The target was a DUF4844 domain-containing protein from Flavobacterium. Its site was a stretch of helices and loops where many acidic side chains lay among hydrophobic ones, and the binder was an antibody Fv.

Target sequence: MSKKEDLIIKLLELKSGCKFERNESLFYSGISDNALKMHLNKLLNNSIDDFIFKIKNGADKIEFQKLIEKGVNQFNSFNLDTEERERICLYYEEIMDIIKLESSDGILNKWMYGFDF

Starting design: VH: EVQLQESGPSLVKPSQTLSLTCSVTGDSITKQYWSWIRKFPGNKLEYMGYIMPKGDTFYHPSLKSRISITRDTSKNQHYLQLSSVTTEDTATYYCANFRGYYWGEGTLVTVSA VL: DIVLTQSPATLSVTPGDSVSLSCRASQSVGKELHWYQQKSHESPRLLIKYASTLLSGIPSRFSGSGSGTDFTLSINSVETEDFGMYFCQQRGTLPMTFGGGTKLEIK

This is the structural model for those sequences.
Amino acid sequence: MSKKEDLIIKLLELKSGCKFERNESLFYSGISDNALKMHLNKLLNNSIDDFIFKIKNGADKIEFQKLIEKGVNQFNSFNLDTEERERICLYYEEIMDIIKLESSDGILNKWMYGFDF
Amino acid sequence: EVQLQESGPSLVKPSQTLSLTCSVTGDSITKQYWSWIRKFPGNKLEYMGYIMPKGDTFYHPSLKSRISITRDTSKNQHYLQLSSVTTEDTATYYCANFRGYYWGEGTLVTVSA
Amino acid sequence: DIVLTQSPATLSVTPGDSVSLSCRASQSVGKELHWYQQKSHESPRLLIKYASTLLSGIPSRFSGSGSGTDFTLSINSVETEDFGMYFCQQRGTLPMTFGGGTKLEIK
């Protein structure tokens, strides 16, 4: 298996997983509104598909960071509290771990609280 | 069950660097954000900063020139360093998870000549 | 930095009394206001998140209300285990800040 195929397999596993569910080790309550949960799952899965596409077509650090920014901005219209915004950031940290991206260079922090540090 | 324990020296001289360790058991430190908070004499709490799973940090602006939060994922520990301390840095130091659901026991650090 | 002003600084009561603790923010924090209890020689314990949501395992005599700048923690029929310090915290704007605390003590 190529290195790209290995990354894509891991991203597909994340995509197929149940997201925004209760997670006791994170003390995350999960989203109780099924319609909202499904909608946020779809947005995150769209973002995962963007990463898969970029891996297949070759991408550098800056291109992956732009995908992170595009991805988190999908959630802006939902008026999410900081618990949900942190959970979303943790999913993008997981994506970064899969694709071997070492840092978002502040993109995740800026989005979570709305300013650069 | 996730548990946190602070460790380090209880006495530090002015102008030195305060160095503390937070040891985490029960889960990997790479799975969530981790915080340092301190409590001054007189019951005043200050949120010092946090570290993200991939190592990015936030620091309180008043501490930004003196503070460093780092990690060692192989030891499942994260660390606080505060340089150029003065007696005003005397406090009980806590590590906690980002959302504050669980905290270490706290460790009193006294800065004194 | 958002300043959180807690009042009163000390509240002396008899077990069975009902009390209200105030937290006022210098600018709006929406619902991003959280309440902690800290007893002597213990670490802080989160009681209420997002102004009014009681954490699992916290007694129902505790409740929170408010939004924007004015917040209240209420304890209906104080019990002896409730004495200690109470802190509010805002988490909506960095840096996160705490109030100065209210000491709840036995009369």

All structures and binding outcomes described here were predicted by computation, and none was measured. Binder residues carry H: for the heavy chain or L: for the light chain, while target residues have no prefix. Numbering runs sequentially along each chain and follows no antibody scheme. Each step made a mutation in the working design, meaning the best design up to that point.

## Step 1: L:Y50K

L:Y50K, in CDR-L2, came out ahead of the starting design in the prediction. The tyrosine had rested against D81 and E83, hydrogen bonding to T82 and the E83 backbone. Lysine gave up those hydrogen bonds but formed salt bridges with both acids, suggesting that this patch was better served by a positive charge. Elsewhere, L:E32 ended up near the like-charged D81, and H:D27 lost its hydrogen bond to S25. The mutation was kept.

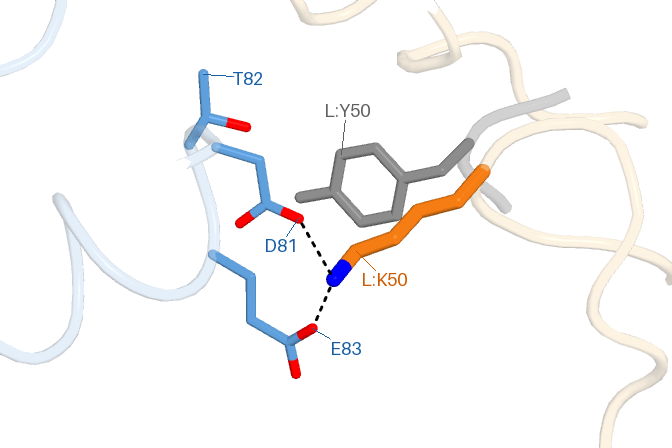
L:Y50K beside D81, T82 and E83, with the old side chain in gray, the new one in orange and target residues in blue. In every panel, a dashed line is a polar contact in that particular model; the text counts only contacts that most of the models share.

## Step 2: L:Y50K/H:D27N

Adding H:D27N, in CDR-H1, left the prediction about level. The aspartate had only grazed S25, whereas asparagine hydrogen bonded to its backbone. A new hydrogen bond often just replaces one to water, which may explain the lack of gain. The working design kept aspartate.

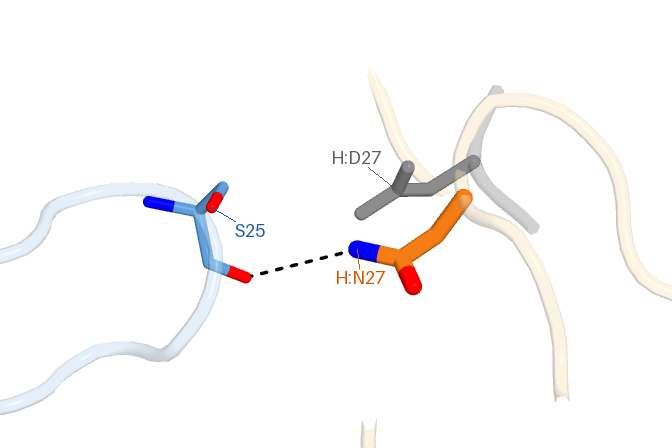
H:D27N next to target residue S25.

## Step 3: H:F58R

The prediction hardly moved with H:F58R in CDR-H2, and the mutation was set aside. Arginine preserved the phenylalanine's contact with F117 and also reached N109. H:M52 shifted from E93 to N109, and L:M96 met Y113, but the rearrangement brought no evident advantage.

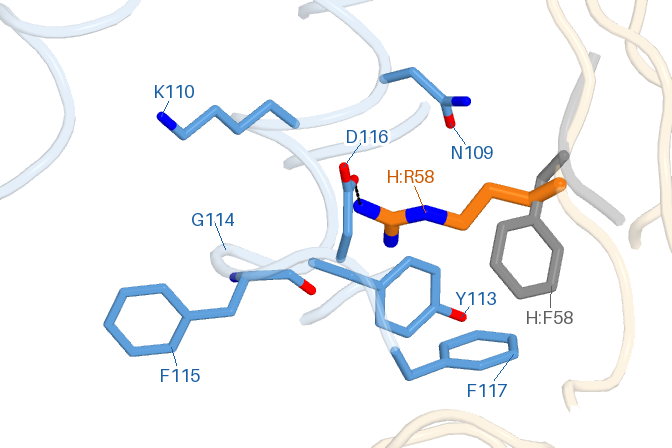
H:F58R with the target segment that includes N109, Y113 and F117.

## Step 4: H:P53A

With H:P53A in CDR-H2, the design came out ahead in the prediction. Proline had sat against L90 and E93, which the smaller alanine scarcely reached. However, H:Y33 now contacted E93 and hydrogen bonded to it, and H:M52 met N109. The benefit was probably indirect, with removal of the rigid ring letting other residues settle against the target. Alanine joined the working design.

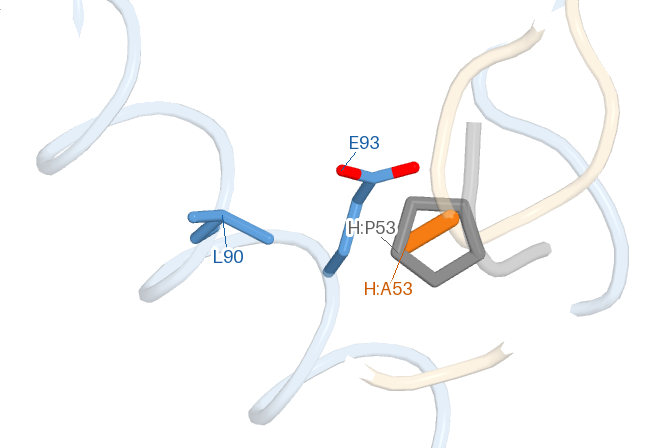
H:P53A facing L90 and E93.

## Step 5: H:R99L

H:R99L, in CDR-H3, fell behind in the prediction and was dropped. Arginine had lain along E83 and E86 and formed a salt bridge with E86. Leucine still touched E86 but lost the bridge and the E83 contact. Covering a carboxylate without offering it a partner was the likely cost.

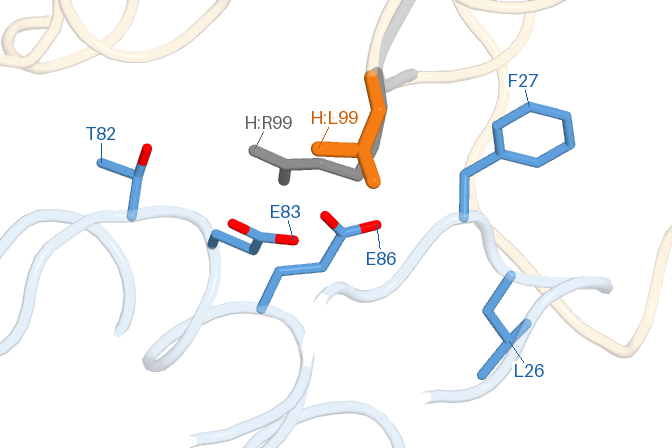
H:R99L among F27, E83 and E86.

## Step 6: H:R99K

H:R99K, at the same position, finished roughly even with the working design in the prediction. Lysine retained the E86 salt bridge while leaning on F27 in place of the acids, and the H:A53 backbone gained a hydrogen bond to E93. Read alongside leucine, this suggested that the charge mattered more than arginine's particular shape. Arginine stayed.

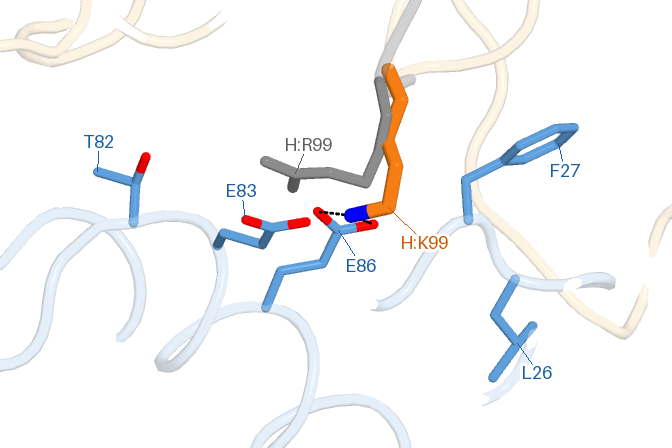
H:R99K among F27, E83 and E86.

## Step 7: L:E32I

The CDR-L1 mutation L:E32I came out far behind in the prediction and was discarded. Glutamate had hydrogen bonded to both the side chain and the backbone of T82. Isoleucine, with no polar group on its side chain, merely rested on D81. The backbone of L:R91 also lost its hydrogen bond to Y113. New contacts from H:Y50 and H:R99 apparently could not make up for these losses.

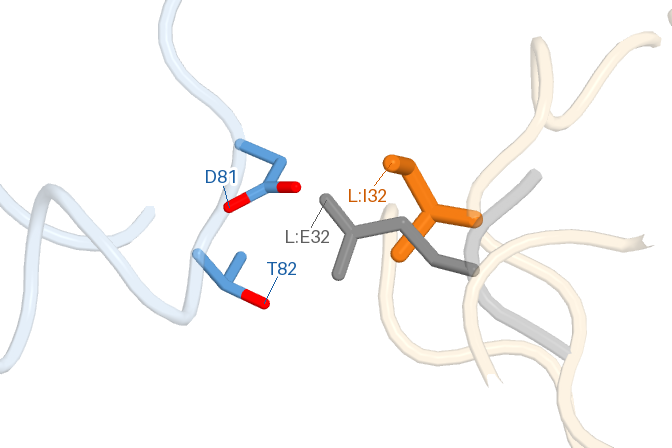
L:E32I beside D81 and T82.

## Step 8: H:Y101N

H:Y101N, in CDR-H3, made little predicted difference and was not adopted. Asparagine touched F27, as tyrosine had. Neighbouring H:Y102 lost its own F27 contact, while gains included a salt bridge from H:R99 to E83. Either these changes offset each other or the ring had contributed little.

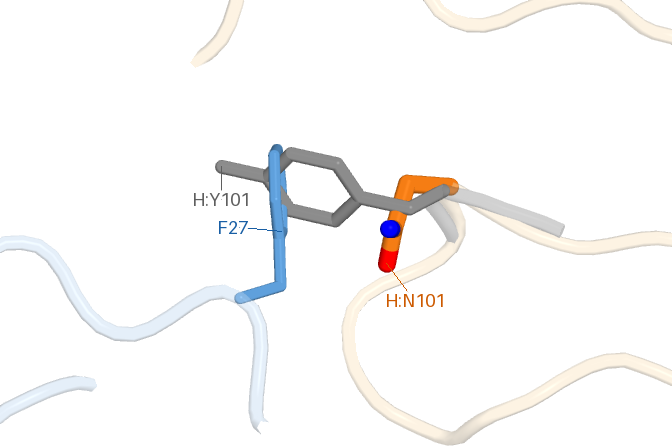
H:Y101N against F27.

## Step 9: H:Q32I

In CDR-H1, H:Q32I moved the design ahead in the prediction. Glutamine's hydrogen bond to the S25 backbone gave way to isoleucine's contacts with L26 and F27. Shielding those hydrophobic side chains from water was plausibly worth more than the polar link. The mutation was carried forward.

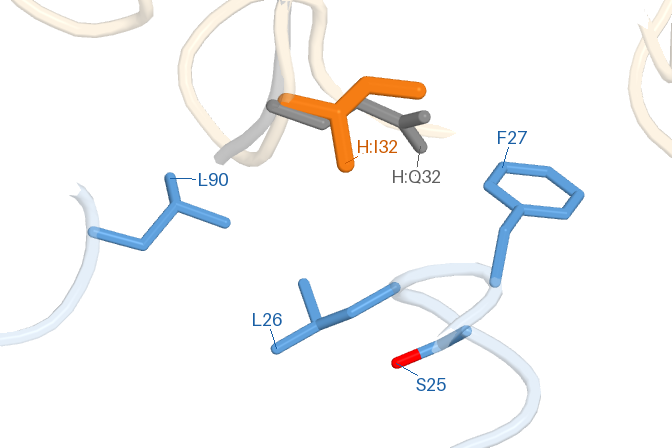
H:Q32I near S25, L26 and F27.

## Step 10: H:Y33W

Enlarging the adjacent CDR-H1 residue with H:Y33W produced a near tie in the prediction. Like tyrosine, tryptophan lay against E86, L90 and M112 and hydrogen bonded to E93. It also reached C89, while other contacts came and went around it. Either aromatic ring with a hydrogen bond donor seemed adequate, and tyrosine remained.

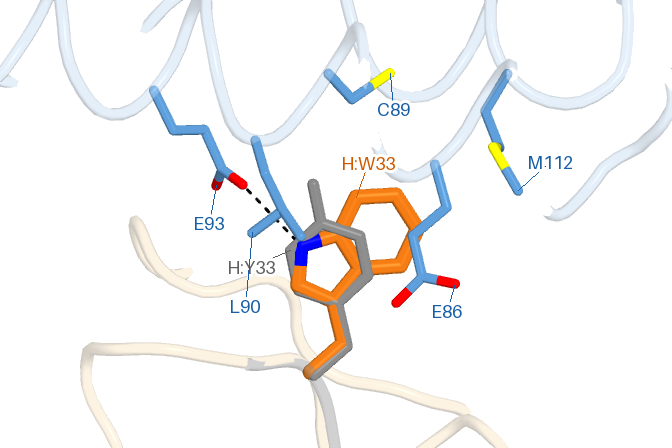
H:Y33W surrounded by E86, C89, L90, E93 and M112.

## Step 11: L:E32R

The charge reversal L:E32R landed far behind in the prediction and was rejected. Because the glutamate sat close to D81, a positive residue might have looked attractive. Arginine did touch D81 and F117 and hydrogen bond to the L80 backbone, but it formed no salt bridge. Both this position and H:R99 lost their hydrogen bonds to T82, which appeared to outweigh any relief from repulsion.

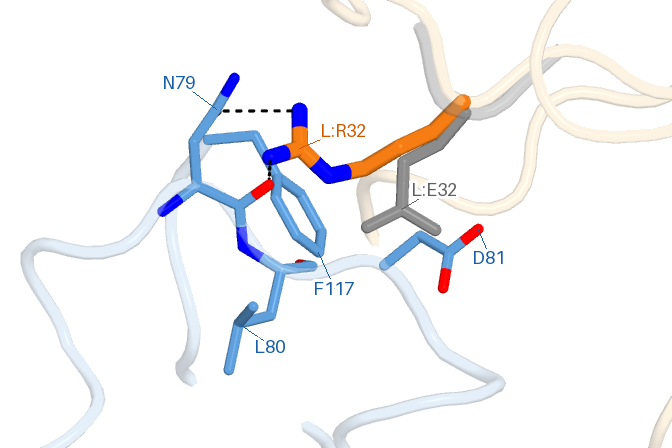
L:E32R near L80, D81 and F117, with the old binder laid onto the new pose.

## Step 12: L:T93M

L:T93M, in CDR-L3, left the prediction essentially unchanged and was not kept. Threonine and methionine each only brushed Y113, so the longer side chain seemed to find nothing more to hold. H:R99 lost its hydrogen bond to the T82 backbone without an evident penalty.

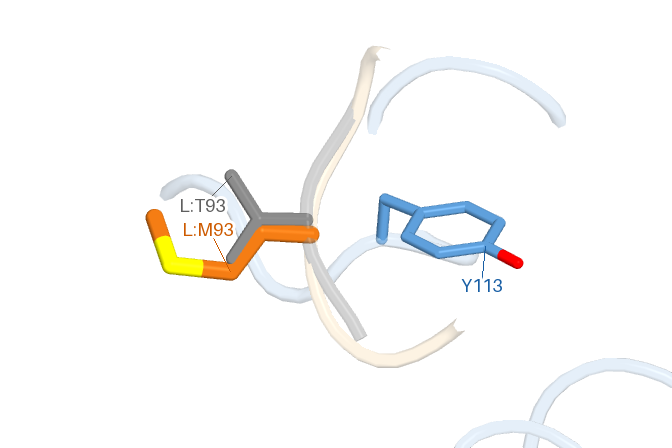
L:T93M close to Y113.

## Step 13: H:D56S

H:D56S, in CDR-H2, came out neither ahead nor behind in the prediction. Aspartate had made glancing contact with S103, S104 and G106, and serine instead hydrogen bonded to N109. As in step 2, an added polar contact was not enough to improve the design, so aspartate stayed.

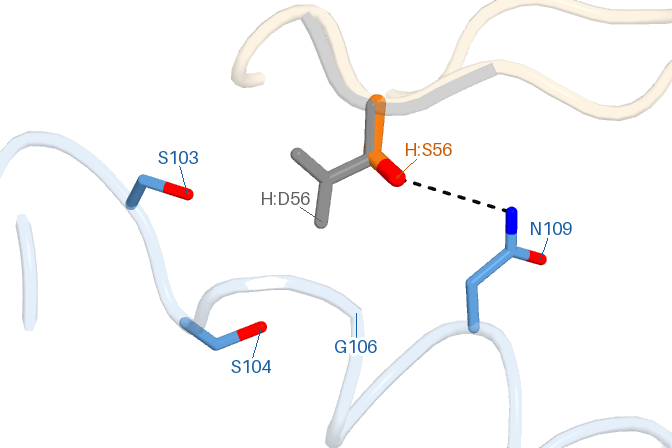
H:D56S alongside S103, S104, G106 and N109.

## Step 14: L:E32Q

L:E32Q put the design far behind in the prediction, and glutamate was retained. Glutamine has nearly the same shape, yet it left T82 and lay against F117. H:R99 also lost a hydrogen bond to T82, and L:K50 no longer nestled against E83. With isoleucine, arginine and glutamine all losing the T82 bonds, the carboxylate itself seemed necessary, probably as a strong hydrogen bond acceptor.

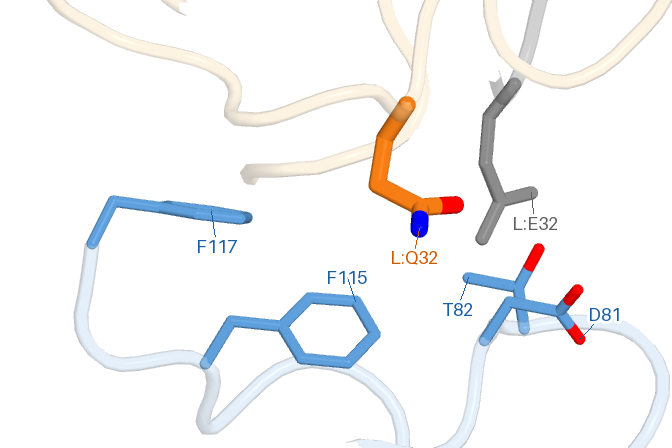
L:E32Q with D81, T82, F115 and F117.

## Step 15: H:A53P

Restoring the original proline with H:A53P came out behind in the prediction. The ring regained its contacts with L90 and E93, while H:Y33 lost its hold on E93, hydrogen bond included. This mirrored step 4 and supported the idea that alanine helped by accommodating the tyrosine. The working design kept alanine.

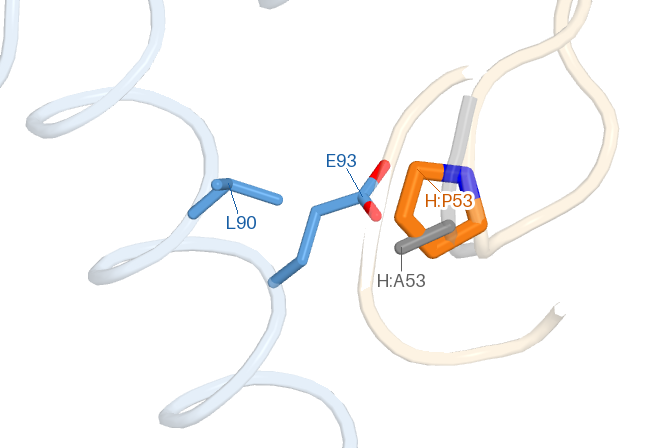
H:A53P facing L90 and E93.

## Step 16: H:N97Y

H:N97Y, in CDR-H3, trailed far behind in the prediction and was left out. Tyrosine maintained asparagine's contact with F27 and added a hydrogen bond to the S25 backbone. However, H:I32 and H:R99 both came away from F27, and H:R99 lost its bond to the T82 backbone. The bulky ring probably crowded its neighbours, a cost that new hydrogen bonds from CDR-H2 did not repay.

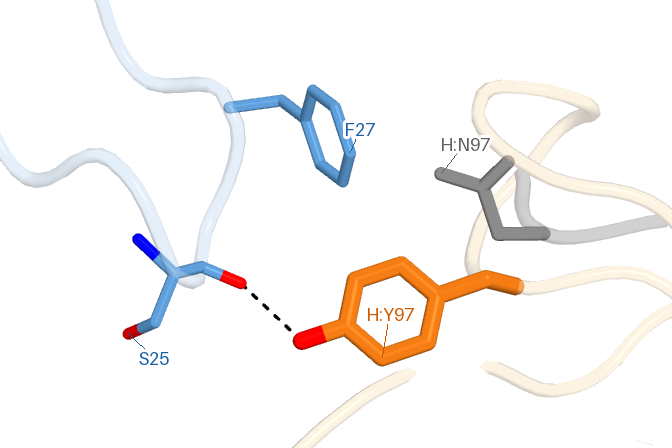
H:N97Y beside S25 and F27.

## What the predictions favored

The best design was L:Y50K/H:P53A/H:Q32I. It came out far ahead of the start in the prediction, and its interface was modelled with confidence.

Final design: VH: EVQLQESGPSLVKPSQTLSLTCSVTGDSITKIYWSWIRKFPGNKLEYMGYIMAKGDTFYHPSLKSRISITRDTSKNQHYLQLSSVTTEDTATYYCANFRGYYWGEGTLVTVSA VL: DIVLTQSPATLSVTPGDSVSLSCRASQSVGKELHWYQQKSHESPRLLIKKASTLLSGIPSRFSGSGSGTDFTLSINSVETEDFGMYFCQQRGTLPMTFGGGTKLEIK

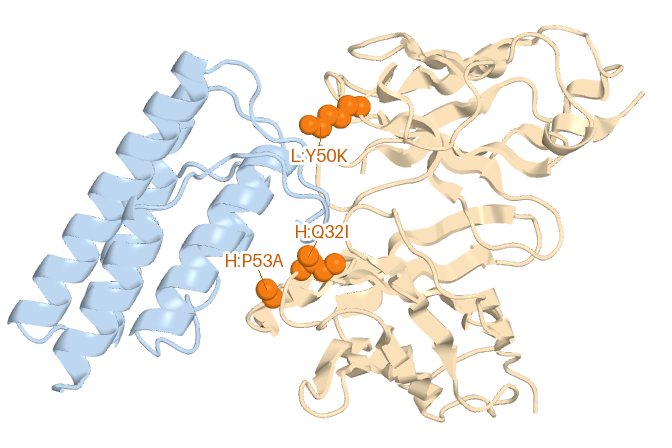
The whole final complex, with the target in pale blue, the binder in pale orange and the side chains of L:Y50K/H:P53A/H:Q32I as orange spheres.

Against the target's acids, the predictions favored positive side chains: L:K50 for D81 and E83, and arginine or lysine at H:99 for E86. H:K54 similarly paired with D97, although it was never varied. The important exception was L:E32, which hydrogen bonded to T82 and was strongly preferred to every replacement tried, despite lying near D81.

At L26 and F27, the predictions favored a hydrophobic isoleucine at H:32 and the compact H:N97, with H:Y101 and H:Y102 also around F27. The surface formed by E86, L90, E93 and M112 suited a hydrogen bonding aromatic at H:33, helped by a small alanine at H:53. H:Y50 and H:M52 at N109, and CDR-L3 at Y113, extended the modelled interface, though their contribution was not isolated.

The choices to avoid, according to the predictions, were replacing the L:32 carboxylate, removing the charge at H:99, putting proline at H:53 and adding a large ring at H:97. The mutations tried at H:27, H:56, H:58, H:101 and L:93 made little difference, even when they added a hydrogen bond.